The starting design was an 84-residue minibinder that laid two helices, joined by a loop, against the helices of a phasin family protein from Alphaproteobacteria. All structures and binding effects described here were inferred by computation, and none was observed in an experiment.

Target sequence: MIKSFEDFQIVGKDNFDASVASVTAMTKGFQTMAAEMADYSRKALEESTKAVETVMAAKSVDKAVEAQQTFAKQAYEGYLGEMNKLGEIYLNAAKEAYKPFEAQLAQFNGKVAGK

Starting design: DDDDDDDDETKKTKKSAVREIFNWAFDGLGAPKSAVLSMVSPASPNNPNPPAAEAVREVVVAFFKKARKEADKLERKALKKVDD

Predicted complex (target, then binder):
């Protein structure tokens, strides 16, 4: 009987389509991460310029060091926040990449259960 | 000597602070290029694809090259102002 061969081809096509959709979702996630990094880096350069202006205006070693230390603390906190944002973007992309296989499994289970 | 203008110790400290601020802005804050490139690694190491990962890699590399040039320009301007 050729019915099982046709079923095999249908499952093979559905696996291919799910794989394409999964790669597309991960690609979109990677593009979102790149855009976020571009935005963060622009803001980081702006904040660096402001910190340098404060250093240049300082009238003493103590004030210049204080400006550098204030910048370093703010920069570190911003870096941790950015790493959290990138992690969230990655996890969301992974969830979106899994959805096509989840939908395929639901569709397959419905077909098998076929009541 | 050290009444009205920045003395040599203050200028040295300002130059060090400017260098550290821009080093942090580029190396510490711009997100490590290698970390992002690892996140966009190919689906298979012996596969010619995916083209989408390569396109993202090219955008990331070009962006960091541009950011590096801008940061270097700003650093040079700031260091010259400290000497003035």
């Amino acid at each position: 009987m050729i019915k099982s061969f046709e079923d095999f081809q249908i499952v093979g096509k559905d696996n291919f389509d799910a794989s394409v959709a999964s790669v597309t979702a991960m690609t979109k996630g990677f593009q979102t991460m790149a855009a976020e990094m571009a935005d963060y880096s622009r803001k980081a350069l702006e904040e660096s310029t402001k910190a340098v202006e404060t250093v240049m205006a300082a009238k003493s070693v103590d004030k210049a060091v204080e400006a550098q230390q204030t910048f370093a603390k703010q920069a570190y906190e911003g870096y941790l926040g950015e790493m959290n944002k990138l992690g969230e973007i990655y996890l969301n992309a992974a969830k979106e990449a899994y959805k096509p296989f989840e939908a395929q499994l639901a569709q397959f289970n419905g077909k098998v259960a076929g009541k | 000597d050290d009444d009205d203008d920045d003395d040599d110790e203050t200028k040295k400290t300002k130059k060090s602070a400017v260098r550290e601020i821009f080093n942090w802005a580029f190396d510490g804050l711009g997100a490590p290029k290698s970390a992002v490139l690892s996140m966009v690694s190919p689906a298979s190491p012996n596969n010619p694809n995916p083209p989408a990962a390569e396109a993202v890699r090219e955008v990331v590399v070009a962006f960091f090259k541009k950011a590096r040039k801008e940061a270097d320009k700003l650093e040079r301007k700031a260091l010259k102002k400290v000497d003035d």

The interface was mostly hydrophobic. On the binder's first helix, Ile21 sat among the target's Ser48, Ala51, Val52 and Phe71, while Trp24 lay against the target's Phe71, Ala75 and Tyr76. Binder Lys14 hydrogen-bonded to the target backbone at Met56 and Ala58. On the second helix, Val56 met the target's Phe30, and Phe63 its Ala38 and Ser41. Each trial mutated the binder and was compared with the current lead, initially this design.

The first trial put histidine in place of Thr10 and tryptophan in place of Val36, a pair predicted to be harmful. His10 settled against the target's Ser60, and Trp36 reached its Met33 as well as Met37. Binder Lys14, however, stopped packing against the target's Ala58, so the added bulk may have shifted the helix. The starting design remained the lead.

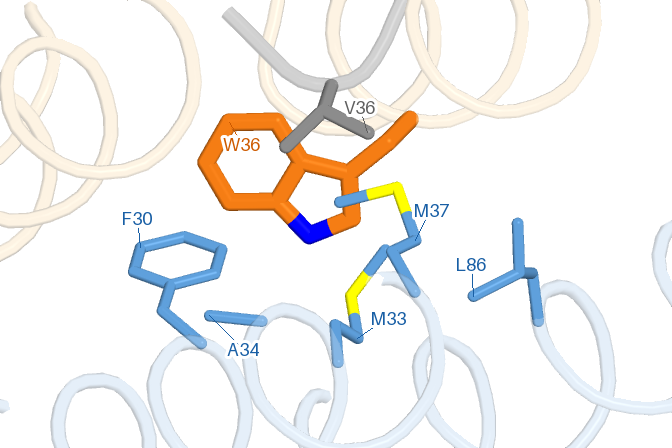
Tryptophan in place of Val36 near the target's Met33 and Met37, with the old side chain gray, the new one orange and target residues blue. Only one of the repeated predictions is pictured each time, with dashes for its possible hydrogen bonds; the text counts only contacts that most of the models share.

Isoleucine in place of Gly28, with phenylalanine in place of Ala35, was predicted to be helpful. Both original first-helix residues had offered the target little. Ile28 now rested on the target's Tyr40 and Ala44, and Phe35 on its Met33 and Leu86, probably covering hydrophobic surface that the small residues had left bare. Both mutations were carried forward.

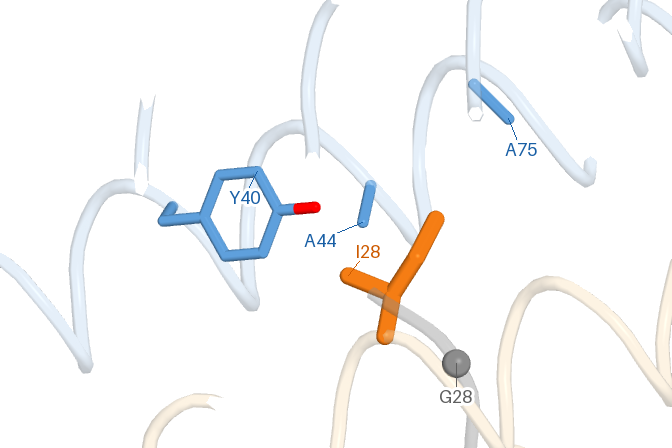
Isoleucine in place of Gly28, beside the target's Tyr40, Ala44 and Ala75.

Next came alanine in place of Val18 and leucine in place of Ile21, which together were predicted to be very harmful. No reliable bound structure emerged. Both original residues had touched the target's Val52, so shrinking one and changing the branching of the other may have undone a snug fit.

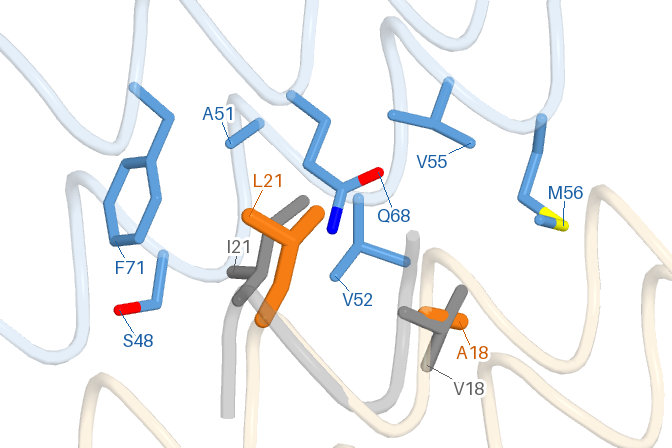
Leucine in place of Ile21 and alanine in place of Val18, around the target's Ser48, Val52, Val55 and Phe71.

Aspartate in place of Lys14 and leucine in place of Ala52 were also predicted to be very harmful, leaving the binder's position uncertain. Lys14 had donated hydrogen bonds to the target backbone, something a short, negatively charged aspartate is ill equipped to do. Leucine might equally have crowded the target's Thr27, where Ala52 had rested.

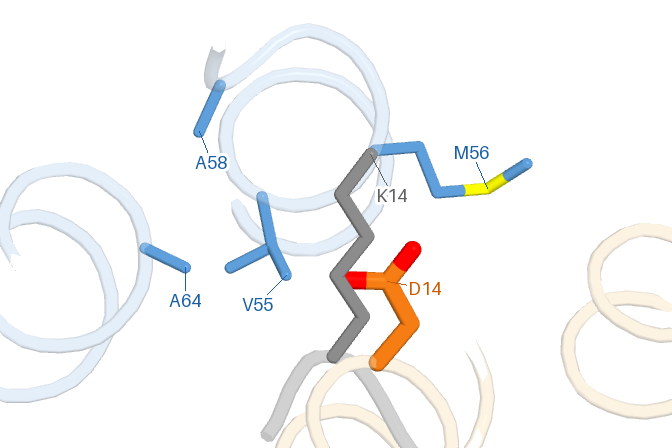
Aspartate in place of Lys14, near the target's Val55, Met56 and Ala58.

Tryptophan in place of Ile21, paired with methionine in place of Pro50, was predicted to be severely harmful. Again the complex could not be modelled with confidence. Pro50, in the loop, had made no lasting target contact, which suggested that tryptophan overfilled the space between the target's Val52 and Phe71, though losing proline's stiffness could also have mattered.

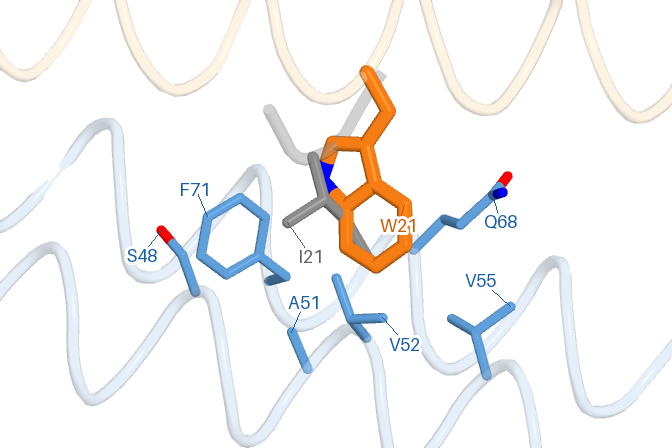
Tryptophan in place of Ile21, among the target's Ser48, Ala51, Val52 and Phe71.

The sixth trial combined glutamine in place of Ala17, tyrosine in place of Asn47 and leucine in place of Val56, and was predicted to be harmful. Gln17 added the target's Val65 to its neighbors, Tyr47 stayed clear of the target, and Leu56 kept the contact with its Phe30. Binder Trp24 lost the target's Ala75, perhaps because the longer side chains nudged the partners out of alignment.

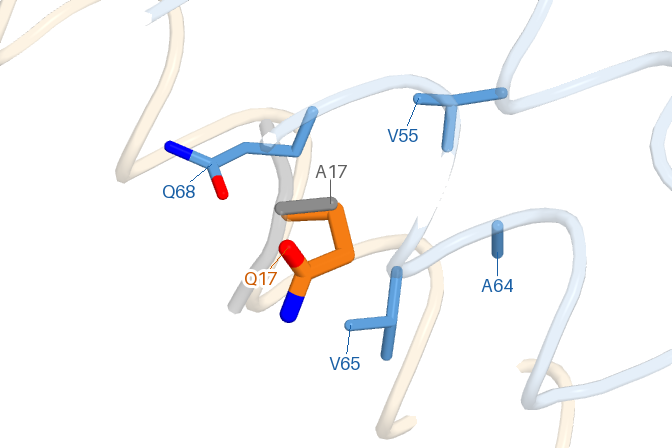
Glutamine in place of Ala17, beside the target's Val55, Val65 and Gln68.

Valine in place of Phe22, alanine in place of Val60 and tyrosine in place of Lys81 made a combination predicted to be harmful. Tyr81 leaned on the target's Met56, but Val22 only grazed its Val52, and Ala60 lost a faint contact with its Ala34 and Met37. Binder Trp24 also left the target's Tyr76. The hydrophobic packing given up probably outweighed the gains.

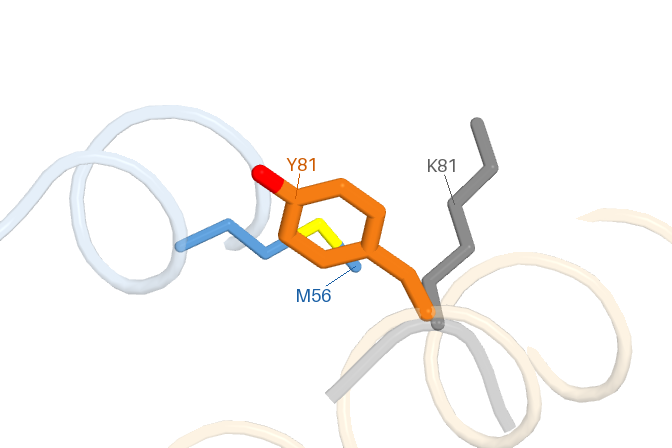
Tyrosine in place of Lys81, next to the target's Met56.

With lysine in place of Ile28 and leucine in place of Phe35, the change was predicted to be harmful. Lys28 traded the target's Tyr40 and Ala44 for Tyr79, while Leu35 kept the target's Leu86 and exchanged Met33 for Met83. A charged side chain and a smaller hydrophobic one plausibly covered this oily stretch less well.

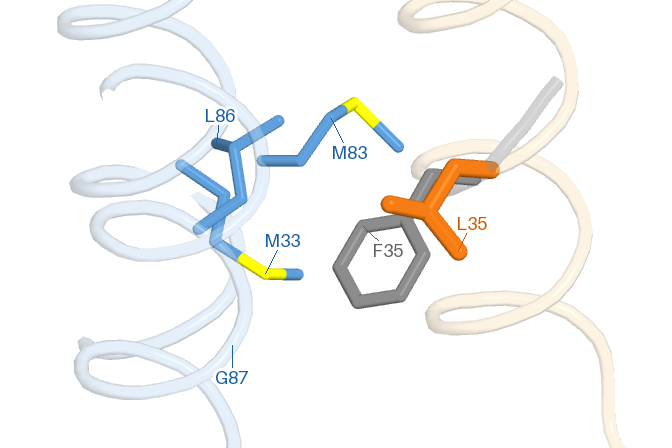
Leucine in place of Phe35, among the target's Met33, Met83, Leu86 and Gly87.

The ninth trial brought glutamine in place of Lys14, isoleucine in place of Val40 and isoleucine in place of Phe63, and was predicted to be very helpful. Gln14 hydrogen-bonded to the target backbone at Val55 as well as Met56 and Ala58, a job suited to its neutral amide. Ile40 stayed on the target's Phe30, and Ile63 moved off its Ser41 to cover Ala34, Met37 and Ala38, a more hydrophobic patch. No single mutation could be credited, and all three entered the current lead.

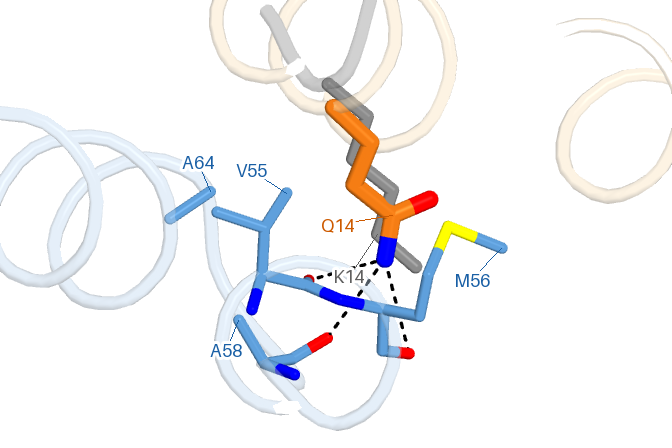
Glutamine in place of Lys14, by the target's Val55, Met56 and Ala58.

Asparagine in place of Glu20, with glycine in place of Lys33, was predicted to be strongly harmful. Asn20 gained a hydrogen bond to the target's Gln68, but Gly33 all but lost its Met37, and binder Trp24 slipped off the target's Ala75 and Tyr76. Glycine tends to loosen helices, which may explain the disturbed packing.

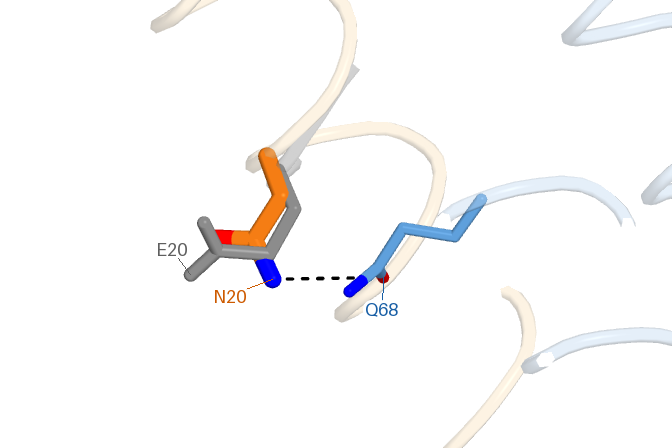
Asparagine in place of Glu20, next to the target's Gln68.

Asparagine in place of Leu29, serine in place of Phe35 and threonine in place of Val59 were together predicted to be very harmful. The model found no dependable way to seat this binder. Leu29 had touched the target's Ser41, Phe35 its Met83, Leu86 and Gly87, and Val59 had brushed its Ala34. Turning all three polar probably removed too much hydrophobic surface.

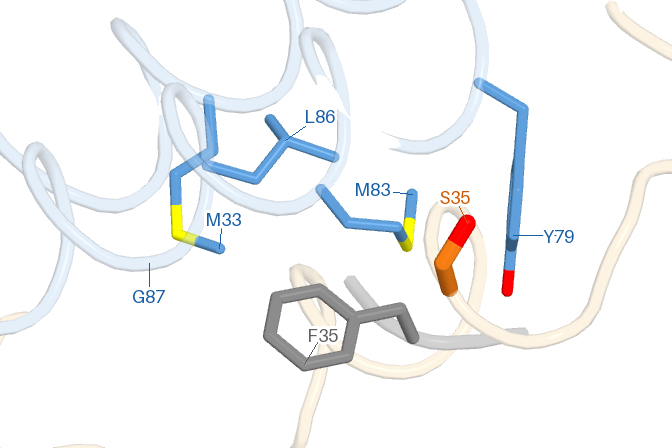
Serine in place of Phe35, overlaid on the earlier design's pose near the target's Met83, Leu86 and Gly87.

The twelfth trial, threonine in place of Glu9 and proline in place of Val59, was predicted to be harmful. Thr9 still touched the target's Val61, and Pro59 gave up only a glancing contact with its Ala34. These contacts explained little, but proline breaks backbone hydrogen bonding and may have distorted the second helix.

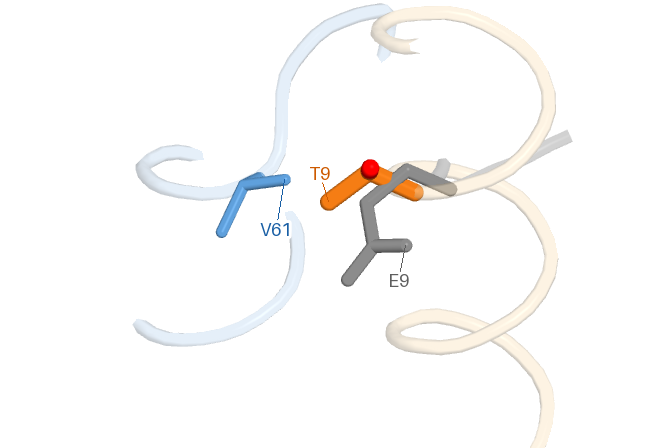
Threonine in place of Glu9, beside the target's Val61.

Aspartate in place of Glu9 and serine in place of Phe64 were predicted to be harmless, with no real gain. Asp9 drew back from the target's Val61, while Ser64 skimmed its Met37 just as phenylalanine had in the current lead. Both positions seemed peripheral, and neither mutation was kept.

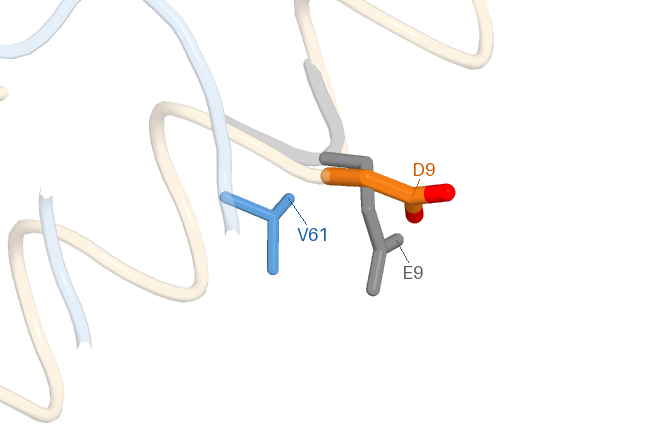
Aspartate in place of Glu9, near the target's Val61.

Isoleucine in place of Val18, together with phenylalanine in place of Ala53, was predicted to be helpful. Ile18 firmed up weak contacts with the target's Val52 and Val55. On the second helix, where alanine had made no lasting contact, Phe53 spread across the target's Met26, Thr27 and Phe30. Both apparently filled spare room with hydrophobic surface, and both joined the current lead.

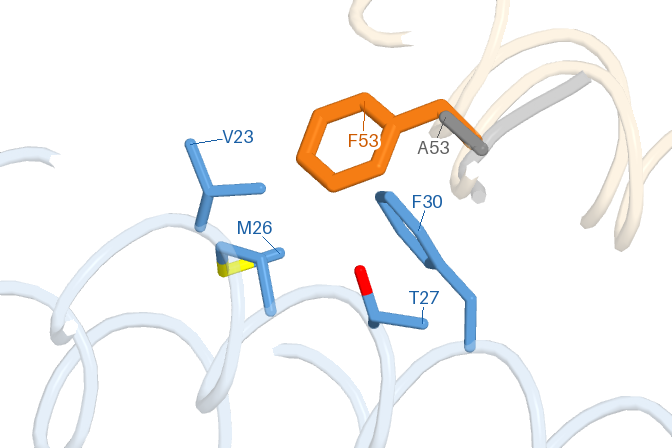
Phenylalanine in place of Ala53, near the target's Val23, Met26, Thr27 and Phe30.

Lysine in place of Ile28, this time with valine in place of Ile63, was predicted to be harmful. Lys28 made a backbone hydrogen bond with the target's Tyr40 and lay along its Tyr76 and Tyr79, but abandoned Ala44 and Ala75. Val63 no longer reached the target's Ala34, and binder Trp24 lost the target's Ala75 and Tyr76. Once more, a hydrogen bond seemed a poor exchange for hydrophobic fit.

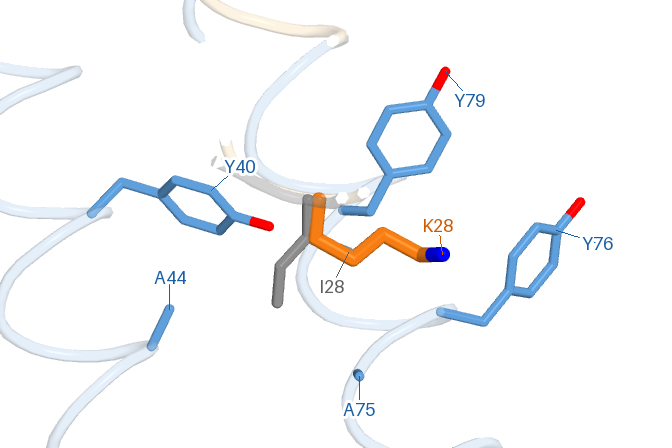
Lysine in place of Ile28, among the target's Tyr40, Ala44, Ala75, Tyr76 and Tyr79.

Isoleucine in place of Phe22, tyrosine in place of Asn47 and glutamate in place of Ala52 were predicted to be harmless, leaving the current lead unchanged. Ile22 had only a light hold on the target's Val52, Tyr47 again made no lasting contact, and Glu52 still met the target's Thr27. That position 52 accepted a longer side chain cast more suspicion on Asp14 in the fourth trial.

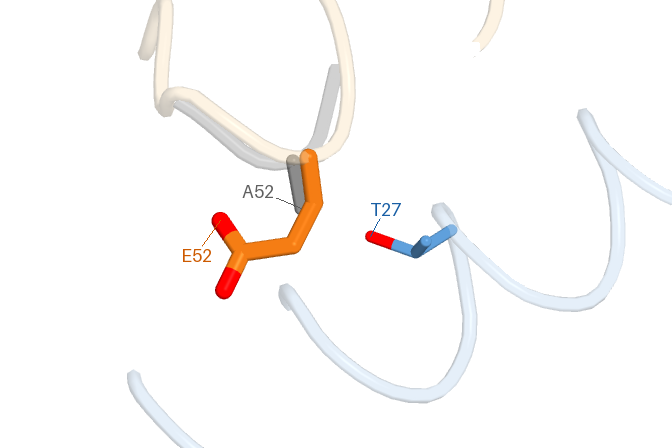
Glutamate in place of Ala52, next to the target's Thr27.

The best design overall came from the fourteenth trial. It carried Gln14, Ile18, Ile28, Phe35, Ile40, Phe53 and Ile63, and was predicted, with a confidently modelled interface, to bind far better than the start.

Final design: DDDDDDDDETKKTQKSAIREIFNWAFDILGAPKSFVLSMISPASPNNPNPPAFEAVREVVVAIFKKARKEADKLERKALKKVDD

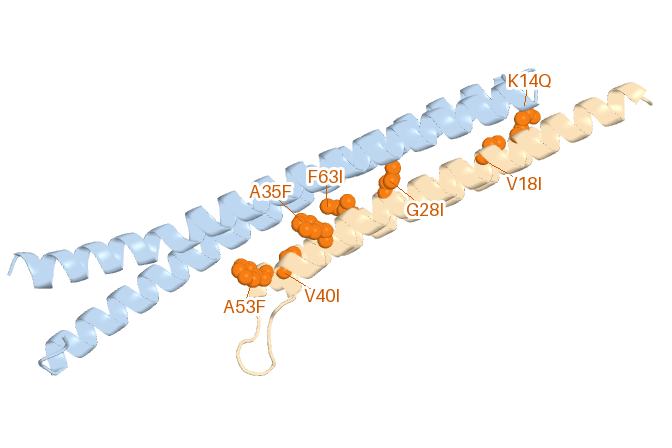
The final complex, with the target pale blue, the binder pale orange and side chains that differ from the start as orange spheres.

For this target, the predictions favored a long strip of well-fitted hydrophobic side chains, although mutations were always tested in groups. On the binder's first helix, that meant isoleucines at 18 and 21 around the target's Val52, Trp24 against its Phe71 and Tyr76, Ile28 by its Tyr40 and Ala44, and Phe35 by its Met83 and Leu86. Binder Ile40 and Phe53 shared the target's Phe30, and Ile63 covered its Ala34, Met37 and Ala38. The main polar anchor was binder position 14, where glutamine could donate hydrogen bonds to the target backbone.

The predictions went against designs with aspartate at binder position 14, leucine or tryptophan at 21, lysine at 28, smaller side chains at 35, or glycine or proline at helical positions 33 and 59. Binder positions 9, 47 and 64 looked more forgiving. Overall, the predictions favored filling open hydrophobic patches while keeping both helices intact and binder Trp24 in its seat.